# Reading a nanobody's interface with ribosomal protein bS18

The starting design is a nanobody set against bS18, a small ribosomal subunit protein from Alphaproteobacteria.

Target: MRKNNLNAKTRSCPLEGVGADLINYKNIKLLEQFVSERGKILPSRITGVHAKKQRALKKEIKRARALALLPYEYI

Starting nanobody: QVQLQESGGGLVQAGGSLRLSCAASGRSISDFDMGWYRQAPGKERELVATITSGGTTDYADSVRGRFTIARDNAKNTVYLQMNSLNPEDTAVYYCNAILLNRREETRYDYWGQGTQVTVSS

The two are predicted to dock like this:
């Protein structure tokens, strides 16, 4: 091992340690951090959320919007 | 321009407890997702515990029930209470902070320098 693996300290999924059962429409404080001030669901390219959890976020945010718990996107 | 400084590590006998602190400076951590990671010699870094800005917590299976993560936004500090320690918990523990800026739609990452925890048998 020649090189220090400091790159292992780089970007991580912010939901990696968060169980999928905690990504749900009732957990608004969790969901809203992944929604911009305009109400747009932040893309995984920006947030670093892995694909499976990104799909869960999208699903649950849309559910929360339908239940009037989160706003829809606006200009 | 957030700086994270871990403390509270040291040598402890198996079955013992330690409390790690991660003090933040430069900016309030209230909007940050905070986590503790660890890396033992020759192993990959692993996530130990996380606490989101909204207060949601979760743990790696290997530490669940023994470790507790907590945040005190007034003291700008995150804690990791480690109970029932065993030699396999020996590692350098790192504090991590992630800010998702919802206005800018950007992400910022911060890491501490680490604190050594050594559990003797």
């Amino acid at each position: 091992m020649r090189k220090n693996n400091l790159n292992a300290k780089t970007r991580s999924c912010p939901l990696e340690g968060v169980g999928a059962d905690l990504i749900n429409y009732k957990n608004i404080k969790l969901l809203e951090q992944f929604v911009s001030e305009r109400g747009k669901i932040l893309p995984s390219r920006i947030t670093g959320v892995h694909a499976k959890k990104q799909r869960a976020l999208k699903k649950e945010i849309k559910r929360a919007r339908a239940l009037a718990l989160l706003p829809y996107e606006y200009i | 321009q957030v700086q994270l400084q871990e403390s509270g590590g040291g040598l402890v006998q198996a079955g013992g407890s330690l409390r790690l602190s991660c003090a933040a400076s430069g900016r309030s951590i209230s909007d940050f997702d905070m986590g503790w990671y660890r890396q033992a010699p020759g192993k990959e870094r692993e996530l130990v515990a996380t606490i989101t800005s909204g207060g949601t917590t979760d743990y790696a299976d290997s530490v669940r029930g023994r470790f507790t993560i907590a945040r005190d936004n007034a003291k700008n500090t995150v804690y990791l209470q480690m109970n029932s320690l065993n030699p396999e918990d020996t590692a350098v523990y790192y504090c991590n902070a992630i800010l998702l800026n919802r206005r800018e739609e950007t992400r910022y990452d911060y890491w501490g320098q680490g604190t050594q925890v050594t559990v003797s048998s």

Every structure and outcome here is a computed prediction, with no laboratory measurement behind it. Numbering runs sequentially along each chain, without an antibody scheme.

The nanobody's CDR3 lies along the target's E32 to T47 stretch and reaches target S12 and P14. CDR2 sits by target G17, V18 and L22, while D33 in CDR1 hydrogen-bonds to target Q33. Each variant is compared with the working design, the best so far, and all changes are to the binder.

## D58->T and R102->Y

How would binding shift with D58->T and R102->Y? It would probably weaken sharply. The model cannot place this variant reliably. Previously, D58 in CDR2 hydrogen-bonds to the backbone of target G19, and R102 in CDR3 to that of target E32, V35 and S36. Tyrosine cannot match arginine's spread of hydrogen-bond donors, though either change could be responsible.

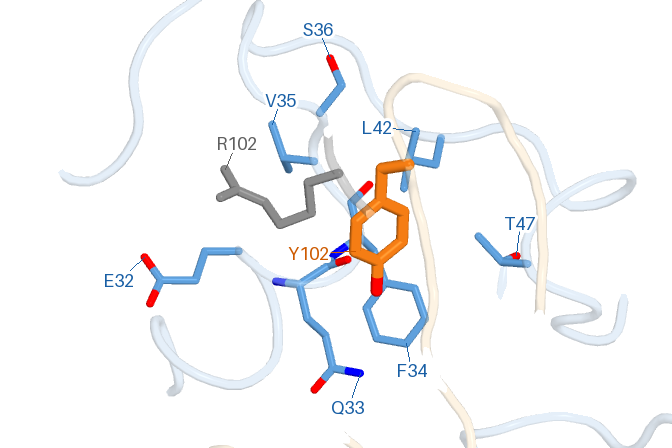
R102->Y overlaid on the earlier pose near target E32, V35 and S36, with the old side chain gray, the new one orange and the target blue. Dashes in these pictures mark polar contacts in a single prediction; the description keeps to bonds found in a majority of the models.

## E105->V

Which way does binding move for the E105->V variant? The prediction is steeply downward, and no dependable pose emerges. E105 in CDR3 rests on target S36 and L42 and forms a salt bridge with target K40. Valine has no charge, so losing that pairing is a plausible cause.

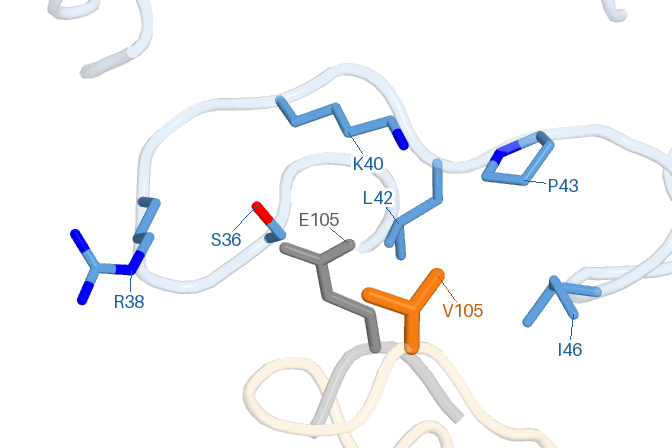
E105->V beside target S36, K40 and L42.

## D33->F and E105->V

How do D33->F and E105->V alter recognition of the target? Predicted recognition improves, and this becomes the working design. F33 trades a hydrogen bond for packing against target P14, Q33 and F34, while V105 retains contact with target L42. Binder D31 gains a backbone hydrogen bond to target Q33, although binder L47, T50 and T56 lose contacts.

Since E105->V alone fares badly, F33 makes the difference. Its ring probably suits this largely nonpolar patch better than a carboxylate does.

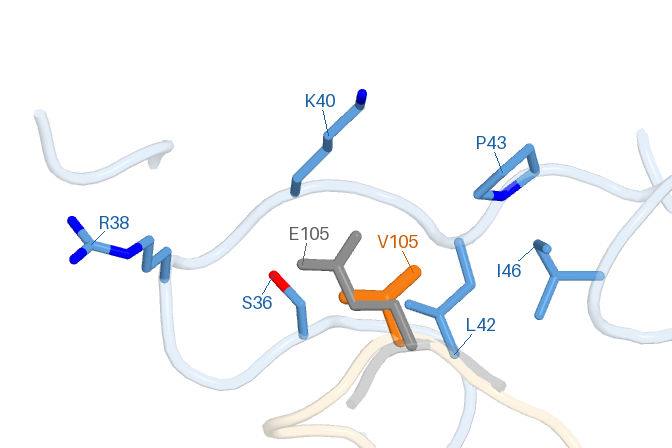
E105->V with target K40, L42 and I46.

## D31->S, F33->V, D58->F and R107->T

What would D31->S, F33->V, D58->F and R107->T do to binding? It would likely fall a long way, and the pose is uncertain. Valine lacks the reach of the F33 ring, and threonine is much shorter than R107, which hydrogen-bonds from CDR3 to the backbone of target S12 and T47. Neither effect can be separated from the other changes.

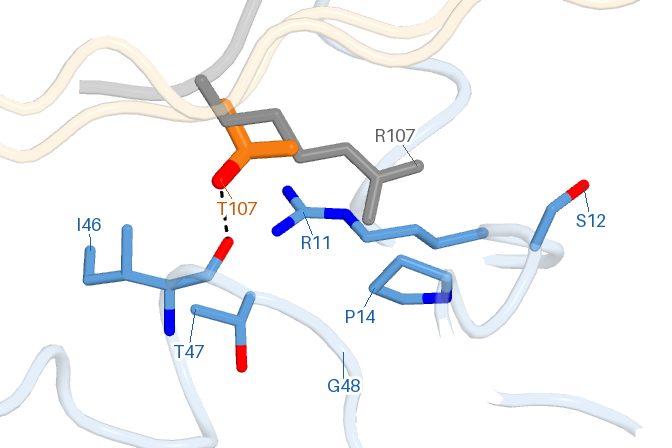
R107->T near target R11, S12 and T47.

## D31->N, S53->K, R103->P and V105->E

In which direction do D31->N, S53->K, R103->P and V105->E take binding? Far downward, by prediction, with no settled placement. Restoring glutamate does not rescue this combination. Lysine replaces S53, a CDR2 hydrogen-bond partner of target Q33, and proline may distort CDR3 where it meets target E37.

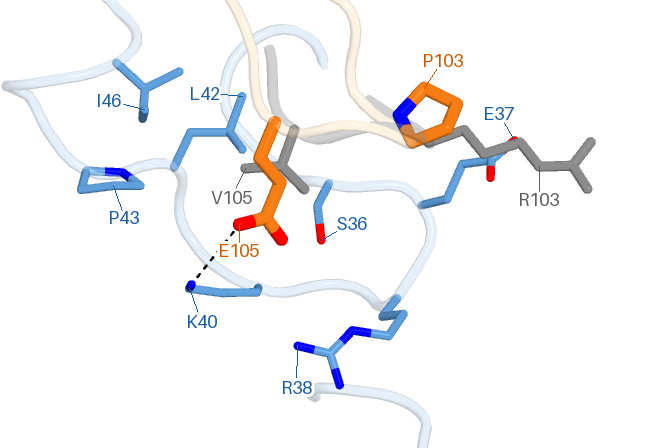
V105->E and R103->P near target E37, K40 and L42.

## T52->A and R102->S

How does recognition respond to T52->A and R102->S? It is predicted to worsen greatly. Position 52 in CDR2 only grazes the target, before and after. S102 keeps the main-chain hydrogen bond with target E37 but loses arginine's bonds to the backbone of target E32 and V35. That suggests the long side chain matters, although it is not changed alone.

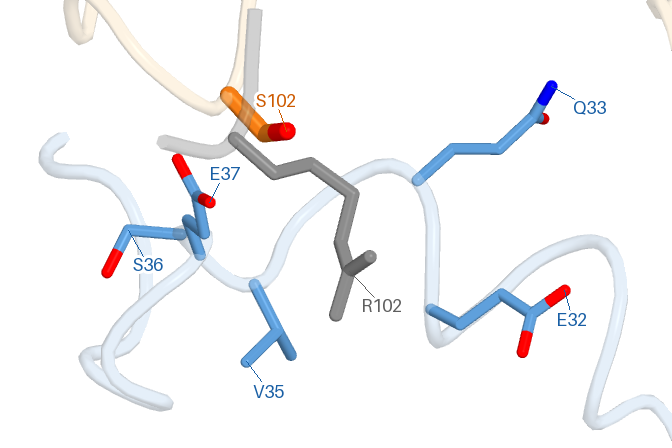
R102->S beside target E32, V35 and E37.

## T52->V, S53->V, N101->D and T106->D

Would binding shift with T52->V, S53->V, N101->D and T106->D? It would probably strengthen, and all four changes enter the working design. V53 packs against target Q33 where serine hydrogen-bonded. V52 brushes target L30, which binder F33 now also contacts, while binder D31 loses its bond to target Q33. In CDR3, positions 101 and 106 have little contact either way. A more continuous nonpolar surface may explain the gain, but no single change can claim it.

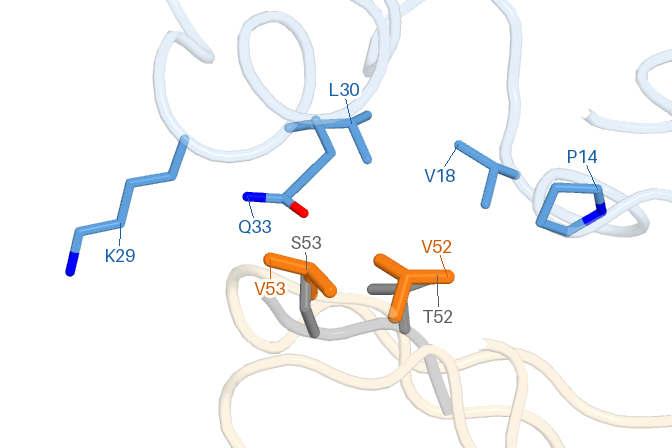
S53->V and T52->V near target V18, L30 and Q33.

## F33->G, V52->I, L100->G and R102->G

Where does binding go with F33->G, V52->I, L100->G and R102->G? Computed binding drops steeply, and the model finds no convincing pose. The glycines remove the F33 ring, the hydrogen-bonding side chain of R102, and the CDR3 leucine that covers target F34 and T47. They may also loosen the loops. Any effect of I52 is hidden.

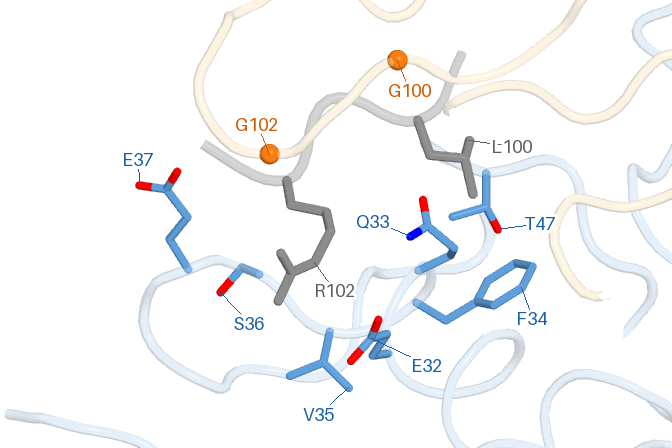
R102->G and L100->G overlaid on the earlier pose near target E32, F34 and T47.

## T56->I

How does T56->I affect recognition? Modelled recognition improves, so I56 joins the working design. Both side chains lie against target L22 from CDR2, and the starting hydrogen bond from T56 to target N27 is already gone. With no new partner to explain the gain, the likely reason is that a larger, nonpolar side chain fits the leucine better.

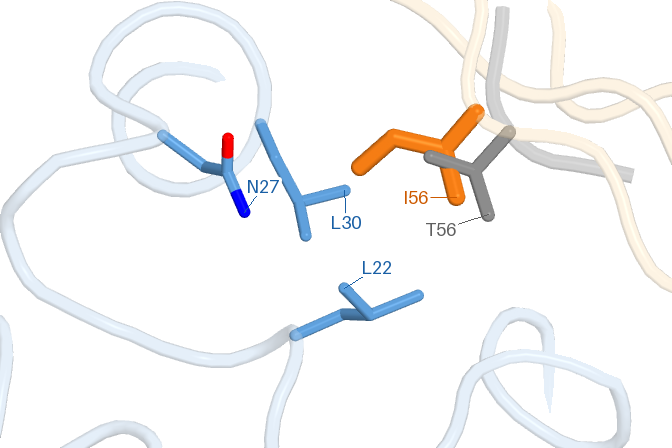
T56->I beside target L22, N27 and L30.

## R107->N

How would binding change if the binder took on R107->N? It would likely weaken greatly. R107 packs on target R11 and T47 despite the like charge of R11. Asparagine hydrogen-bonds to the backbone of target I46 and T47, but gives up that packing and the bond to target S12. New binder contacts with target G17 and G19 do not compensate. Arginine's span from S12 to T47 appears to outweigh the repulsion.

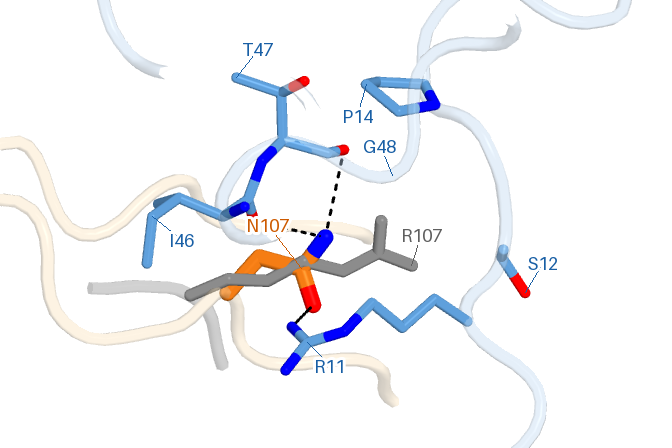
R107->N among target R11, S12, I46 and T47.

## F33->Y, D58->N, L100->A and R102->G

Which direction does binding take with F33->Y, D58->N, L100->A and R102->G? The prediction is sharply downward, without a trustworthy pose. Trimming L100 and R102 probably costs contact with target E32 to V35, so this says little about tyrosine at 33 or asparagine at 58.

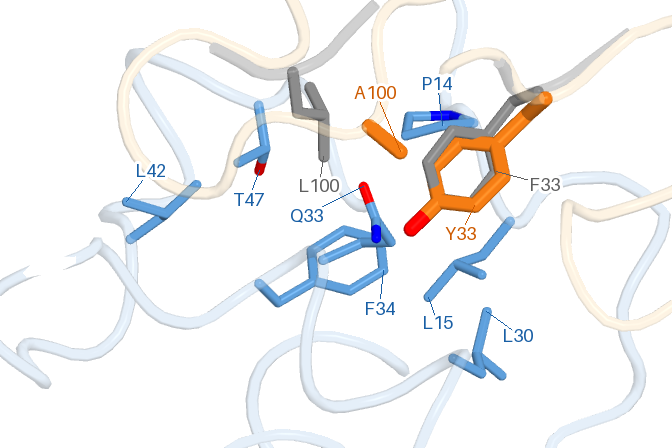
F33->Y and L100->A overlaid on the earlier pose near target P14, F34 and T47.

## T50->S, L100->Y, V105->R and D106->N

What happens to recognition with T50->S, L100->Y, V105->R and D106->N? It is expected to worsen greatly, and the binder's placement is unresolved. T50 and D106 only skim the target. Tyrosine may crowd leucine's spot on target F34, and R105 would bring positive charge near target K40, but both explanations are conjecture.

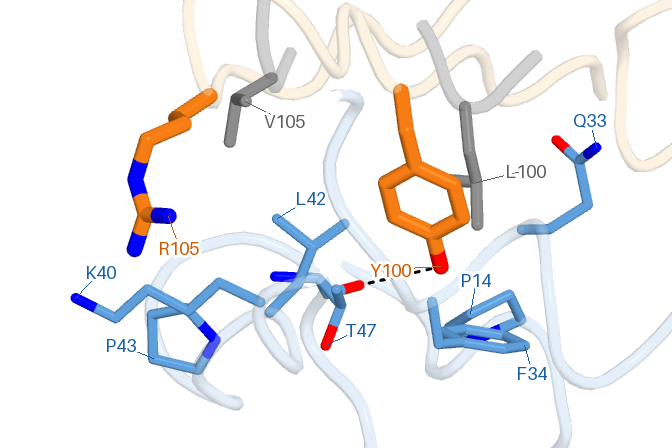
L100->Y and V105->R near target F34, K40 and L42.

## R103->K

Would R103->K shift binding? Probably not to any real extent, so the working design keeps R103. Lysine lies against target E37 as arginine does, suggesting that either long, positive side chain serves at this CDR3 position.

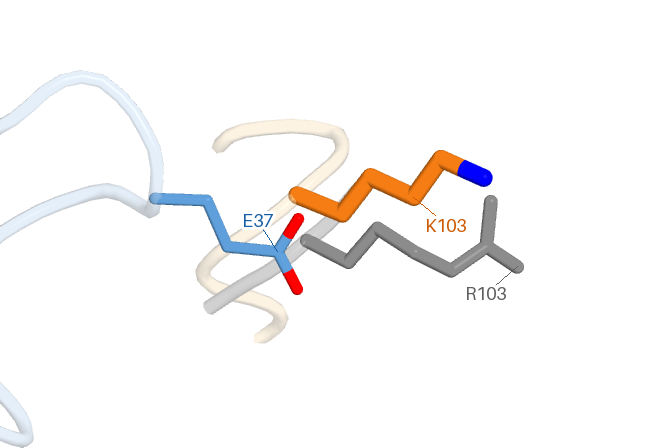
R103->K beside target E37.

## F33->I, I56->G, D58->Y and D106->L

Which way do F33->I, I56->G, D58->Y and D106->L move binding? Strongly downward in the model. I33 only grazes target P14, Q33 and F34, and G56 loses target L22. Y58 and L106 keep their predecessors' contacts. The thinner packing at 33 and 56 is the likeliest cause, consistent with the earlier gains there.

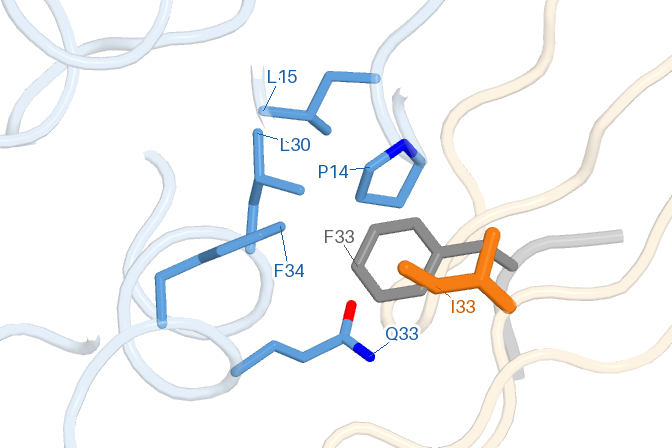
F33->I near target P14, L30, Q33 and F34.

## D31->Y

How does D31->Y alter recognition? Predicted recognition is about the same, and D31 stays. Tyrosine in CDR1 packs against target Q33, which aspartate hardly reaches, and binder D109 gains a salt bridge with target R11. These contacts do not explain the lack of benefit.

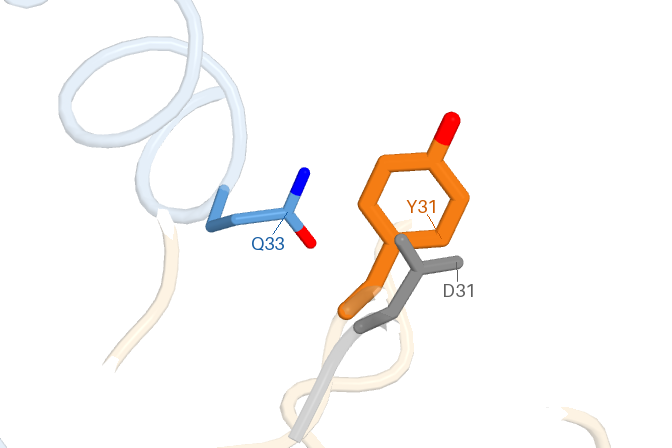
D31->Y beside target Q33.

## G54->S, D58->E, R102->K and R103->H

How would binding fare with G54->S, D58->E, R102->K and R103->H? It would probably weaken, so the working design stands. S54 remains peripheral, E58 adds contact with target V18, and H103 hydrogen-bonds to target E37. However, K102 holds the backbone of target E32 without that of V35, and binder F33 loses target L30. Those losses may outweigh the additions.

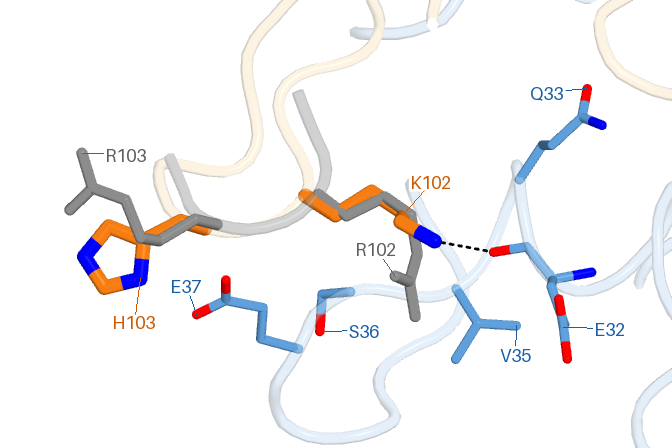
R102->K and R103->H near target E32, V35 and E37.

## The resulting design

The best design carries D33->F, T52->V, S53->V, T56->I, N101->D, E105->V and T106->D. Its predicted binding is far better than the start's, and its interface is modelled with confidence.

Final nanobody: QVQLQESGGGLVQAGGSLRLSCAASGRSISDFFMGWYRQAPGKERELVATIVVGGITDYADSVRGRFTIARDNAKNTVYLQMNSLNPEDTAVYYCNAILLDRREVDRYDYWGQGTQVTVSS

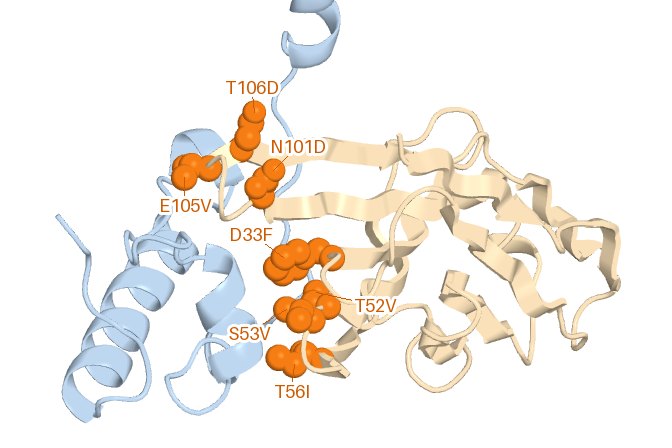
The whole final complex, with the target pale blue, the binder pale orange and side chains that differ from the start as orange spheres.

## What this target wants

The predictions favor nonpolar cover: phenylalanine at binder position 33 for target P14, L30, Q33 and F34, and isoleucine at 56 for target L22. Binder V52, V53, I98 and L100 extend that surface, though their separate contributions are untested.

They also favor arginines that hydrogen-bond to the target's backbone, at binder 107 for target S12 and T47 and, with less direct evidence, at 102 for target E32 and V35. Binder position 103 accepts arginine or lysine, and 31 accepts aspartate or tyrosine.

The predictions argue against shortening R107 and against removing the E105 salt bridge without support such as F33. Replacing binder F33, L100 or R102, or shrinking I56, also looks risky, although those changes appear only in combinations.